# Side-chain changes in a nanobody designed against an Actinomycetes nucleotidyltransferase domain-containing protein

Target sequence: MERRKARVAEAAALVERVTAWAAGQPATYGLLLVGSYARNTARPESDVDFVLLTTDPDHITVTAFGTPIRLQRWGDVLEHRFRTENGLEFELNTTDPAWARRAKTDPGTRRVVTDGARVLYDPTGDLADLLSALA

Starting nanobody (VHH) sequence: DVQLQESGGGSVQAGGSLTLSCTASGLDVELSYMGWYRQAPGKERELIATIFSSGSAFYKDSVQGRFIITRDNTGDNTKSTVTLQMNRLKPEDTAVYYCNTQDIFSGPDTWGQGTRVTVSS

Structure prediction before any mutation:
């Protein structure tokens, strides 16, 4: 109980820090929390999963939050995986702003949202529109 | 249970200012973020501002620089008051404004009853 509560607090702090970083980047069009944390099914070993909509997906400078451990492309998404000093891992899945449109129609992309998503930063309103369309 | 109460709406001339307030109780302050949505007649509800428990705030581009969201986490870890200062109001800001709170990770959103803002030209 106490260890689970401590890990949830660490993840919440990470979510805020990643959101602040993303909002500070001129190229950011949106940030979404997905995966087990967005579904409330996370375990202490679970990573924190983000989708970052950006016009500059190849130039991500989040090393201040942790050590890079993996870079892998999955279709139109580039996964950046990091480990924080507390052992919490997170994925920043970067893609272009048109992803929000593709998520409305492409079944695989749509499932990322419909399995559970939380809007963290939405300067254009496109992510709120997406979640509304898929509700 | 989380409960929200909005206040501060009303009518104002274009160029004027209004302050909206939202008092929340029964929440986990540390794990929550709060925000304001608005819905104009015949339009979708849109997210205009959010604020984390730390006071870090983020805005939709259309209100950036005109609206200021602040948060006061008074007392214990179950209550919070969020304020939206709306400056240089335009007729297109006319809408019902809803306060919202969410646990960062899970659970249903909690919504206030809405407060009407009318900006006349």
């Amino acid at each position: 109980m106490e260890r689970r509560k401590a890990r949830v607090a660490e993840a919440a702090a990470l979510v805020e820090r990643v959101t602040a970083w993303a909002a500070g980047q001129p190229a950011t069009y949106g940030l979404l929390l997905v995966g087990s944390y967005a579904r409330n099914t996370a375990r202490p070993e679970s990573d924190v999963d983000f989708v970052l909509l950006t016009t500059d997906p190849d130039h991500i400078t989040v090393t201040a939050f942790g050590t890079p451990i993996r870079l892998q492309r999955w279709g139109d998404v580039l996964e950046h995986r990091f480990r924080t000093e507390n052992g919490l891992e997170f994925e920043l899945n970067t893609t272009d702003p048109a992803w929000a449109r593709r998520a409305k129609t492409d079944p695989g992309t749509r499932r990322v949202v419909t399995d559970g998503a939380r809007v963290l930063y939405d300067p254009t309103g496109d992510l709120a529109d997406l979640l509304s369309a898929l509700a | 249970d989380v409960q929200l109460q909005e206040s501060g709406g009303g009518s104002v001339q274009a160029g004027g200012s209004l302050t909206l307030s939202c008092t929340a109780s029964g929440l986990d302050v540390e794990l929550s973020y709060m925000g304001w949505y608005r819905q104009a007649p015949g339009k979708e509800r849109e997210l205009i501002a959010t604020i984390f428990s730390s006071g870090s705030a983020f805005y939709k581009d259309s209100v950036q620089g005109r609206f200021i969201i602040t948060r006061d986490n008074t007392g214990d870890n179950t209550k919070s008051t969020v304020t939206l200062q709306m400056n240089r109001l335009k007729p297109e800001d006319t809408a019902v404004y809803y306060c919202n709170t969410q646990d960062i990770f899970s659970g249903p959103d909690t919504w206030g009853q809405g407060t009407r803002v009318t900006v006349s030209s």

The site on this nucleotidyltransferase domain-containing protein centers on a helix face running from Val8 to Ala23, where small and nonpolar side chains surround Glu16. Target Leu33, Tyr37, Asn40 and the strand residue Arg118 extend the surface. The nanobody initially places CDR2 around target Glu16 and Thr19, and CDR3 between target Val8 and Arg118.

All structures and outcomes are computed predictions, and experiments might show something different. Numbering is sequential along each chain and follows no antibody scheme. Each variant is made from, and compared with, the best design so far, called the template.

## S56D + S106G

Binder Ser56 in CDR2 hydrogen-bonds to target Glu16, and binder Ser106 in CDR3 makes a backbone hydrogen bond to target Arg118. By the model's reckoning, the variant is a far weaker binder than the template. It cannot be placed reliably on the target. Aspartate may repel the target glutamate and glycine may loosen CDR3, but the effects cannot be separated.

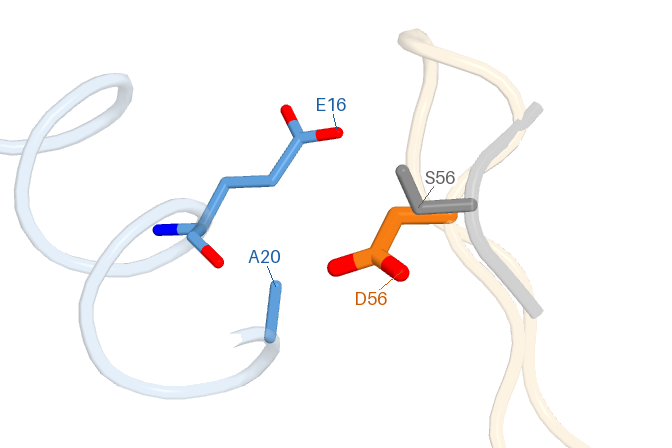
S56D overlaid on the template's pose near target Glu16 and Ala20, with the old side chain gray, the new one orange and target residues blue. Dashes in these pictures mark polar contacts in a single prediction; the text goes by what most predictions agree on, which may be fewer bonds.

## Y33I

In CDR1, Tyr33 hydrogen-bonds to the backbone of target Val119 and rests against target Leu120. With isoleucine here, the nanobody is predicted to bind more tightly, and Y33I enters the template. Binder Ile33 only grazes target Leu120, and binder Phe105 loses contact with target Val15. These losses do not explain the improvement.

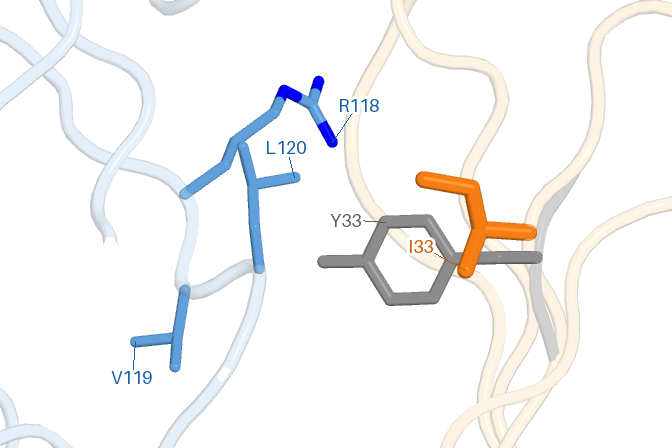
Y33I beside target Arg118, Val119 and Leu120.

## D28S

Asp28 in CDR1 makes only glancing contact with target Arg4. The variant shows essentially unchanged predicted binding and is not retained. The serine has no stable partner, which suggests a peripheral position. Binder Phe105 picks up target Val15 and Leu33 without evident benefit.

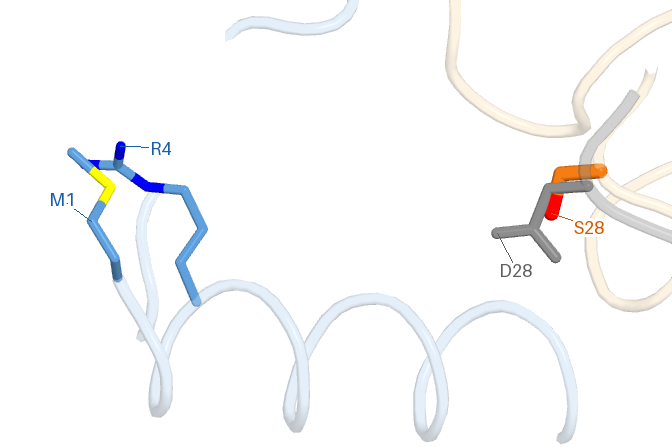
D28S with target Met1 and Arg4.

## F105Y

Phe105 in CDR3 lies against target Val8, Ala11, Ala12 and Tyr37. Computed binding is judged about equivalent, and the template stays as it is. The tyrosine keeps target Val8 and Tyr37 but leaves the two alanines for target Arg4 and Ala42, hydrogen-bonding to the former and to the backbone of the latter. The new polar contacts plausibly offset the lost packing.

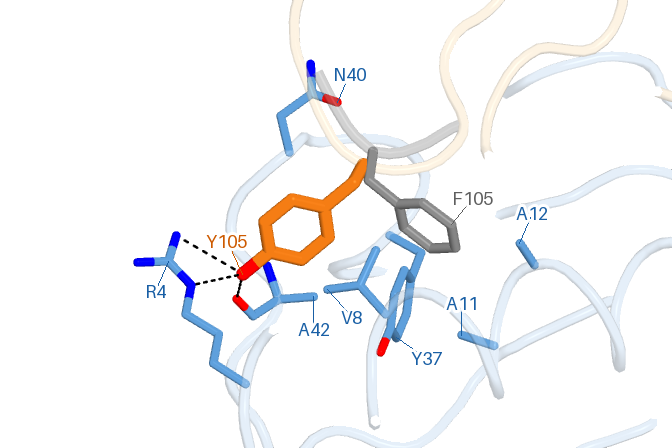
F105Y among target Arg4, Val8, Ala11, Ala12, Tyr37 and Ala42.

## F52Y + F58I

Two CDR2 rings cover the helix: Phe52 touches target Val15, Glu16 and Thr19, while Phe58 touches target Thr19, Ala20, Ala23 and Tyr121. The model rates the variant a weaker binder than the template.

Binder Tyr52 keeps only target Glu16, and binder Ile58 only target Thr19 and Ala23. The nanobody shifts, so that its framework Asp61 leaves target Pro123 while CDR3 gains contact with target Val15 and backbone hydrogen bonds to target Arg118. Poorer coverage of the helix by either new residue could account for the decline.

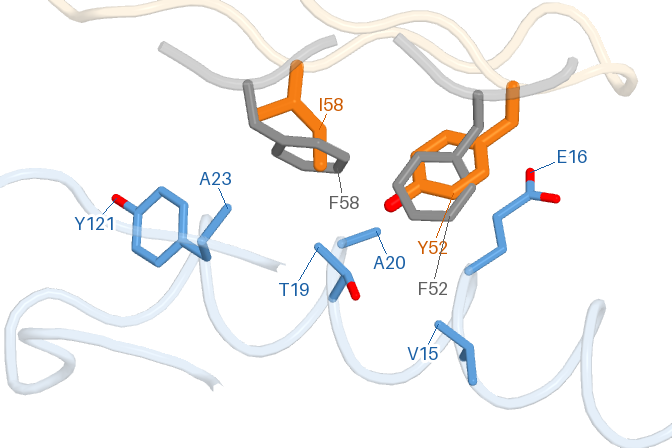
F52Y + F58I against target Val15, Glu16, Thr19, Ala20, Ala23 and Tyr121.

## F52H + I104K

Binder Phe52 covers target Val15, Glu16 and Thr19, and Ile104 in CDR3 meets target Ala12 and Val15. The resulting nanobody is expected to bind far more loosely, and no dependable binding geometry emerges. Both changes bring polar groups to a largely nonpolar patch, where shedding their water is probably costly.

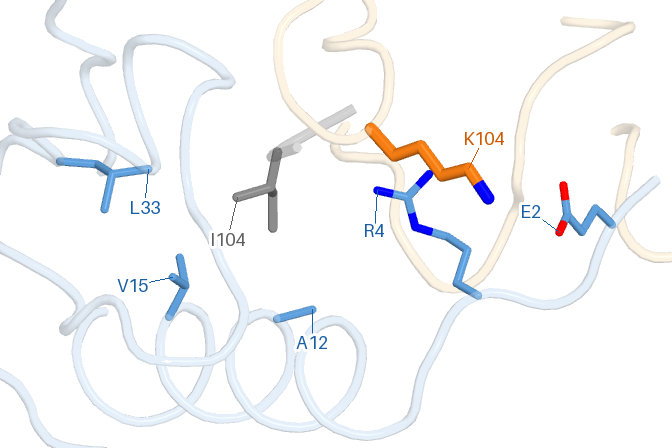
I104K overlaid on the template's pose, with target Glu2, Arg4, Ala12, Val15 and Leu33.

## S54N

Ser54 in CDR2 hydrogen-bonds to target Glu16. The variant shows reduced binding in the model. Asparagine keeps the hydrogen bond and also packs against the glutamate, while CDR3 adds packing with target Val15, Leu33 and Arg118. The contacts offer no explanation for the decline.

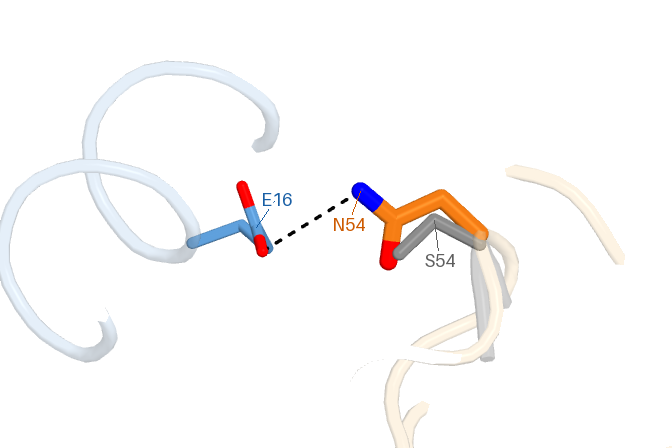
S54N next to target Glu16.

## F52N + S106T

Binder Phe52 sits on target Val15, Glu16 and Thr19, and binder Ser106 now makes backbone hydrogen bonds to target Asn40 and Arg118. Predicted binding is judged far worse than the template's. The variant's position on the target is uncertain. Losing the ring is a plausible cause, although the branched threonine could also disturb CDR3.

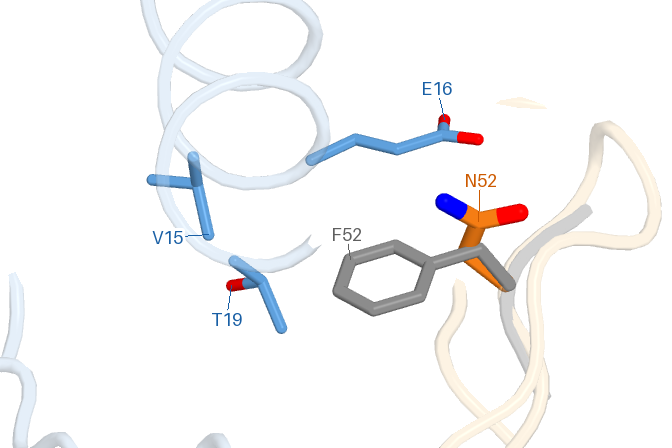
F52N overlaid on the template's pose, with target Val15, Glu16 and Thr19.

## F52S

Here binder Phe52, over target Val15, Glu16 and Thr19, is changed alone. By the model's estimate, the variant is a far weaker binder. No well-defined complex results, probably because a short, polar serine cannot cover the surface that the ring buries.

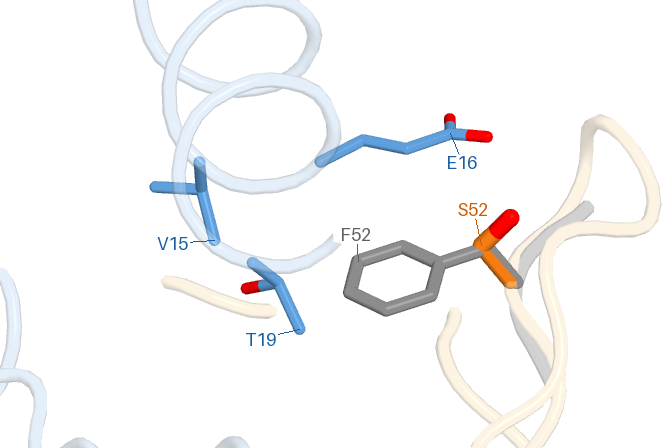
F52S overlaid on the template's pose, with target Val15, Glu16 and Thr19.

## F52G

Glycine removes the binder side chain that spans target Val15, Glu16 and Thr19. The nanobody is predicted to hold the target far more loosely, and its placement is again unresolved. Since glycine adds no polar group, loss of the ring appears sufficient, though added flexibility may contribute.

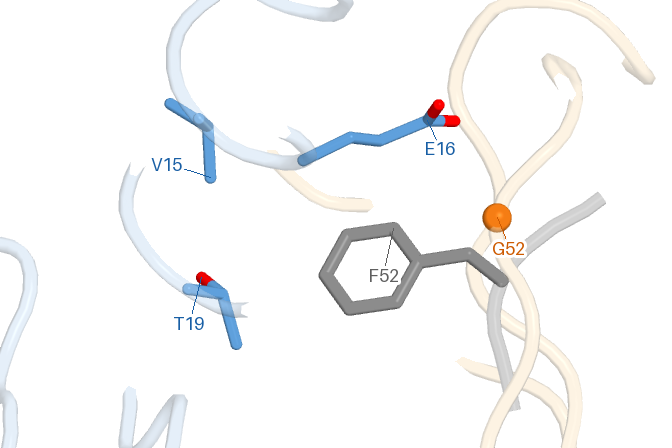
F52G with target Val15, Glu16 and Thr19.

## D103R

Asp103 in CDR3 only brushes target Arg118. The variant shows improved predicted binding, and D103R joins Y33I in the template.

Binder Arg103 makes a backbone hydrogen bond to target Arg118, against which binder Gln102 now also packs. Binder Phe105 regains target Val15 and Leu33. Because the new bond uses the backbone, the gain may reflect a better-seated loop more than any direct pairing of the arginine's charge.

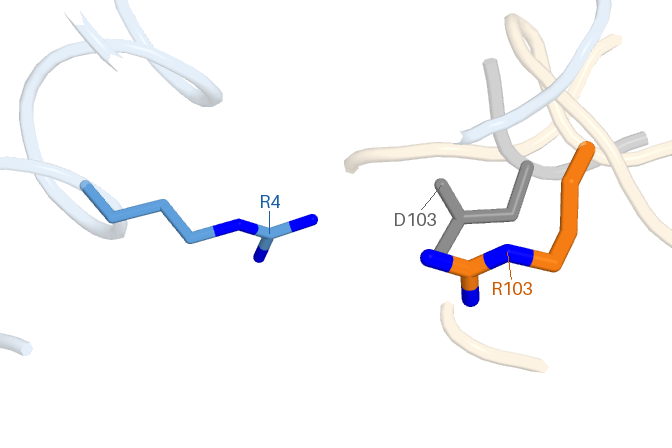
D103R with target Arg4.

## F52Y

In the updated template, binder Phe52 still contacts target Val15, Glu16 and Thr19, and tyrosine adds only a hydroxyl. Modelled binding is judged far worse.

The tyrosine stays on target Glu16 and hydrogen-bonds to target Thr19 but leaves target Val15. Binder Ser56 also stops packing against the glutamate. Accommodating the hydroxyl seems to pull the ring off its nonpolar seat, consistent with the loss of the same valine contact in F52Y + F58I.

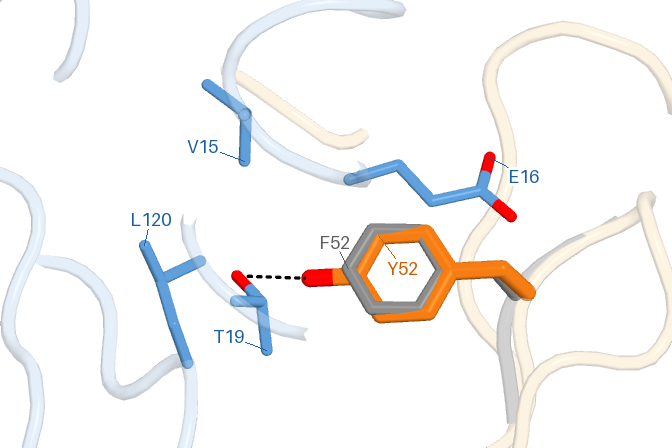
F52Y with target Val15, Glu16, Thr19 and Leu120.

## S56T

Binder Ser56 both hydrogen-bonds to target Glu16 and packs against it. The model makes the threonine variant a weaker binder than the template. The hydrogen bond survives but the packing does not, suggesting that the extra methyl group hinders a close fit.

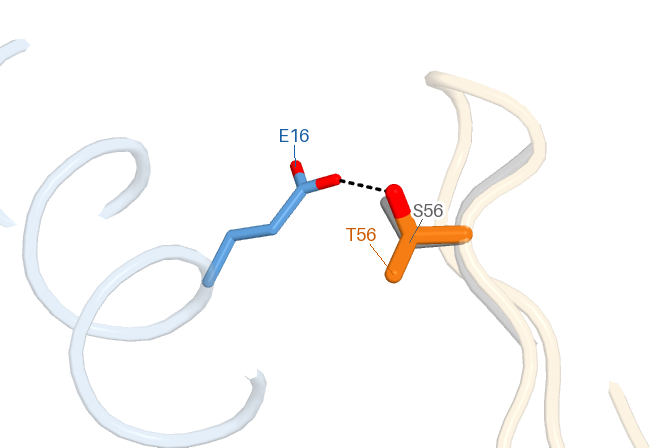
S56T next to target Glu16.

## S106D

In this template, binder Ser106 rests against Asn40 in a target loop. The aspartate variant is predicted to bind about as tightly and is not carried forward. It keeps the same contact, so the added charge may remain exposed to solvent.

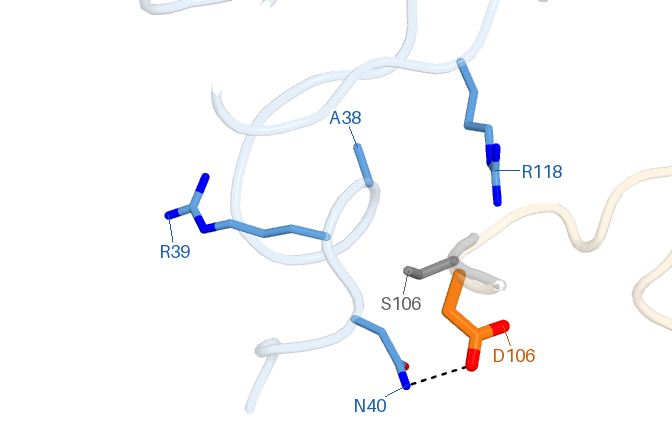
S106D near target Ala38, Arg39, Asn40 and Arg118.

## F105Y on the Y33I + D103R template

Binder Phe105 now fills a pocket lined by target Val8, Ala11, Ala12, Val15, Leu33 and Tyr37. The variant shows reduced computed binding. Tyrosine retains only target Val8 and Tyr37 and forms no compensating hydrogen bonds. A change that is neutral on the earlier template probably costs more here because the phenylalanine has more nonpolar packing to lose.

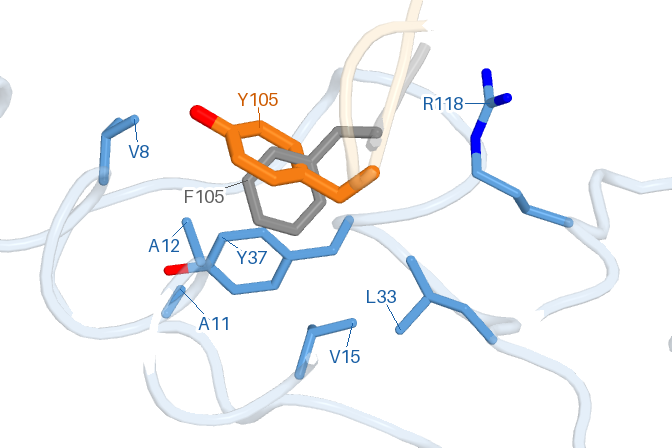
F105Y among target Val8, Ala11, Ala12, Val15, Leu33 and Tyr37.

## S56Y + F58L

Binder Ser56 engages target Glu16, while binder Phe58 spans target Thr19, Ala20, Ala23 and Tyr121. Against the template, predicted binding is judged far worse.

The new tyrosine exchanges target Glu16 for Ala20, and the leucine reaches only target Tyr121. Binder Phe52 also slips off target Val15. CDR2 thus appears to lose both polar and nonpolar support, though each change's share is unknown.

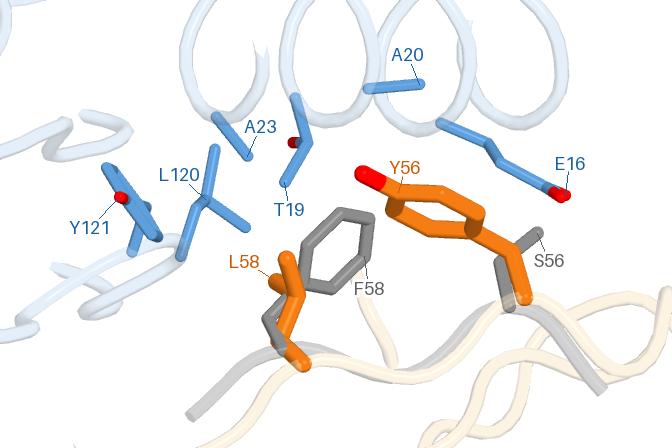
S56Y + F58L against target Glu16, Thr19, Ala20, Ala23 and Tyr121.

## S106Y + G107M

In CDR3, Ser106 touches target Asn40, and the adjacent Gly107 makes a backbone hydrogen bond to target Arg118. By the model's reckoning, the variant is a weaker binder. Both interactions persist, so the contacts leave the result unexplained. Bulkier residues might strain the loop.

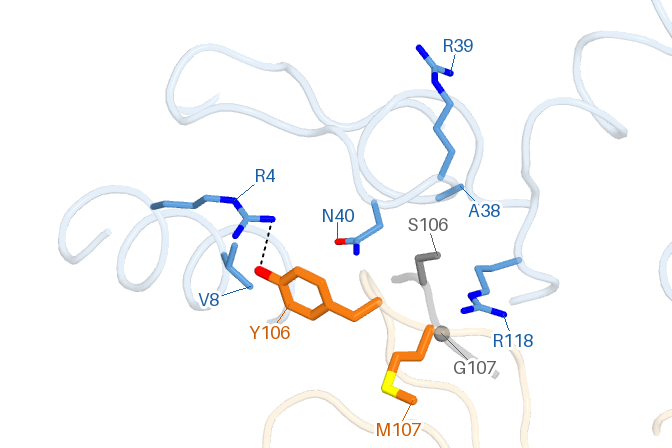
S106Y + G107M near target Arg4, Val8, Ala38, Arg39, Asn40 and Arg118.

## S54L + Q102E

Binder Ser54 hydrogen-bonds to target Glu16, and Gln102 in CDR3 hydrogen-bonds to and lies against target Arg118. The resulting nanobody is predicted to bind more tightly than the template, and both changes are kept.

Binder Leu54 packs against target Ala13 and Glu16, and the CDR2 backbone from Ser53 through Ser56 now hydrogen-bonds to that glutamate. Binder Glu102 forms a salt bridge with target Arg118. In exchange, binder Phe52 loses target Val15, binder Phe58 loses target Tyr121, and binder Asp61 loses its backbone bond to target Pro123. The backbone cradle and the charge pair plausibly outweigh these losses, but neither change can be credited alone.

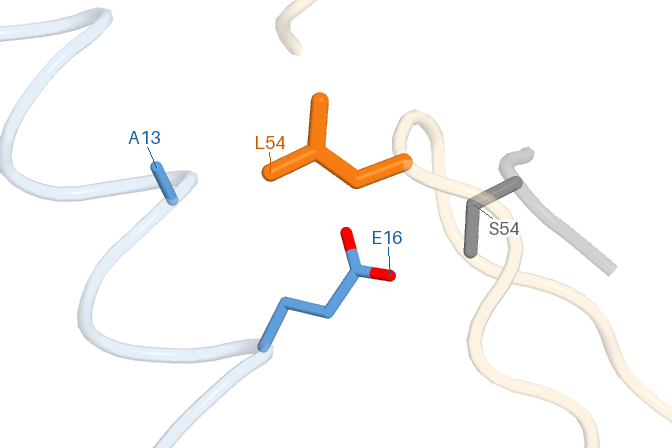
S54L beside target Ala13 and Glu16.

## Y33I + S54L + Q102E + D103R

The best design overall carries these four changes. It is predicted to bind far better than the starting nanobody, and its interface is modelled with confidence.

Final sequence: DVQLQESGGGSVQAGGSLTLSCTASGLDVELSIMGWYRQAPGKERELIATIFSLGSAFYKDSVQGRFIITRDNTGDNTKSTVTLQMNRLKPEDTAVYYCNTERIFSGPDTWGQGTRVTVSS

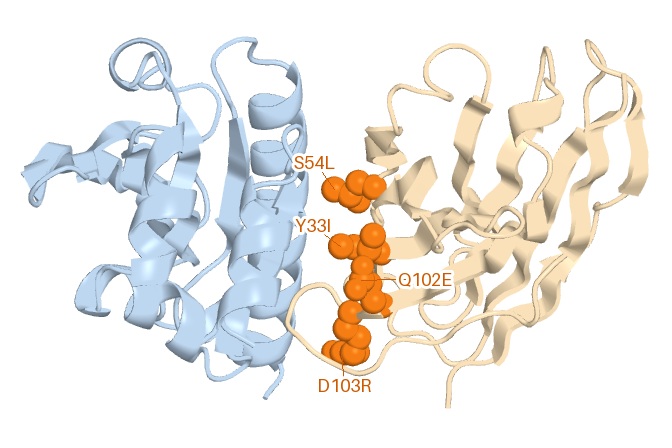
The final complex, with the target pale blue, the binder pale orange and the side chains that differ from the start as orange spheres.

## What the target wants from a binder

The predictions favor nonpolar coverage of the target helix by binder Phe52, Phe58, Ile104 and Phe105. The evidence is strongest for Phe52, where serine, glycine and even tyrosine each carry a large penalty. Phe105 is preferred to tyrosine once it fills its pocket. Support for Phe58 and Ile104 comes only from their contacts and from paired changes.

They also favor suitable partners for two target charges. Target Glu16 is best met by the CDR2 backbone and a small serine at binder position 56, and target Arg118 by the CDR3 backbone and binder Glu102. That glutamate is supported only in combination with binder Leu54, whereas binder Ile33 and Arg103 each improve predicted binding as single changes.

Binder positions 28 and 106 tolerate serine and aspartate, respectively. The predictions argue against polar replacements in the nonpolar cluster, larger residues at binder position 56, asparagine at 54, and bulk at 106 and 107 together. An added contact or hydrogen bond does not by itself signal tighter predicted binding.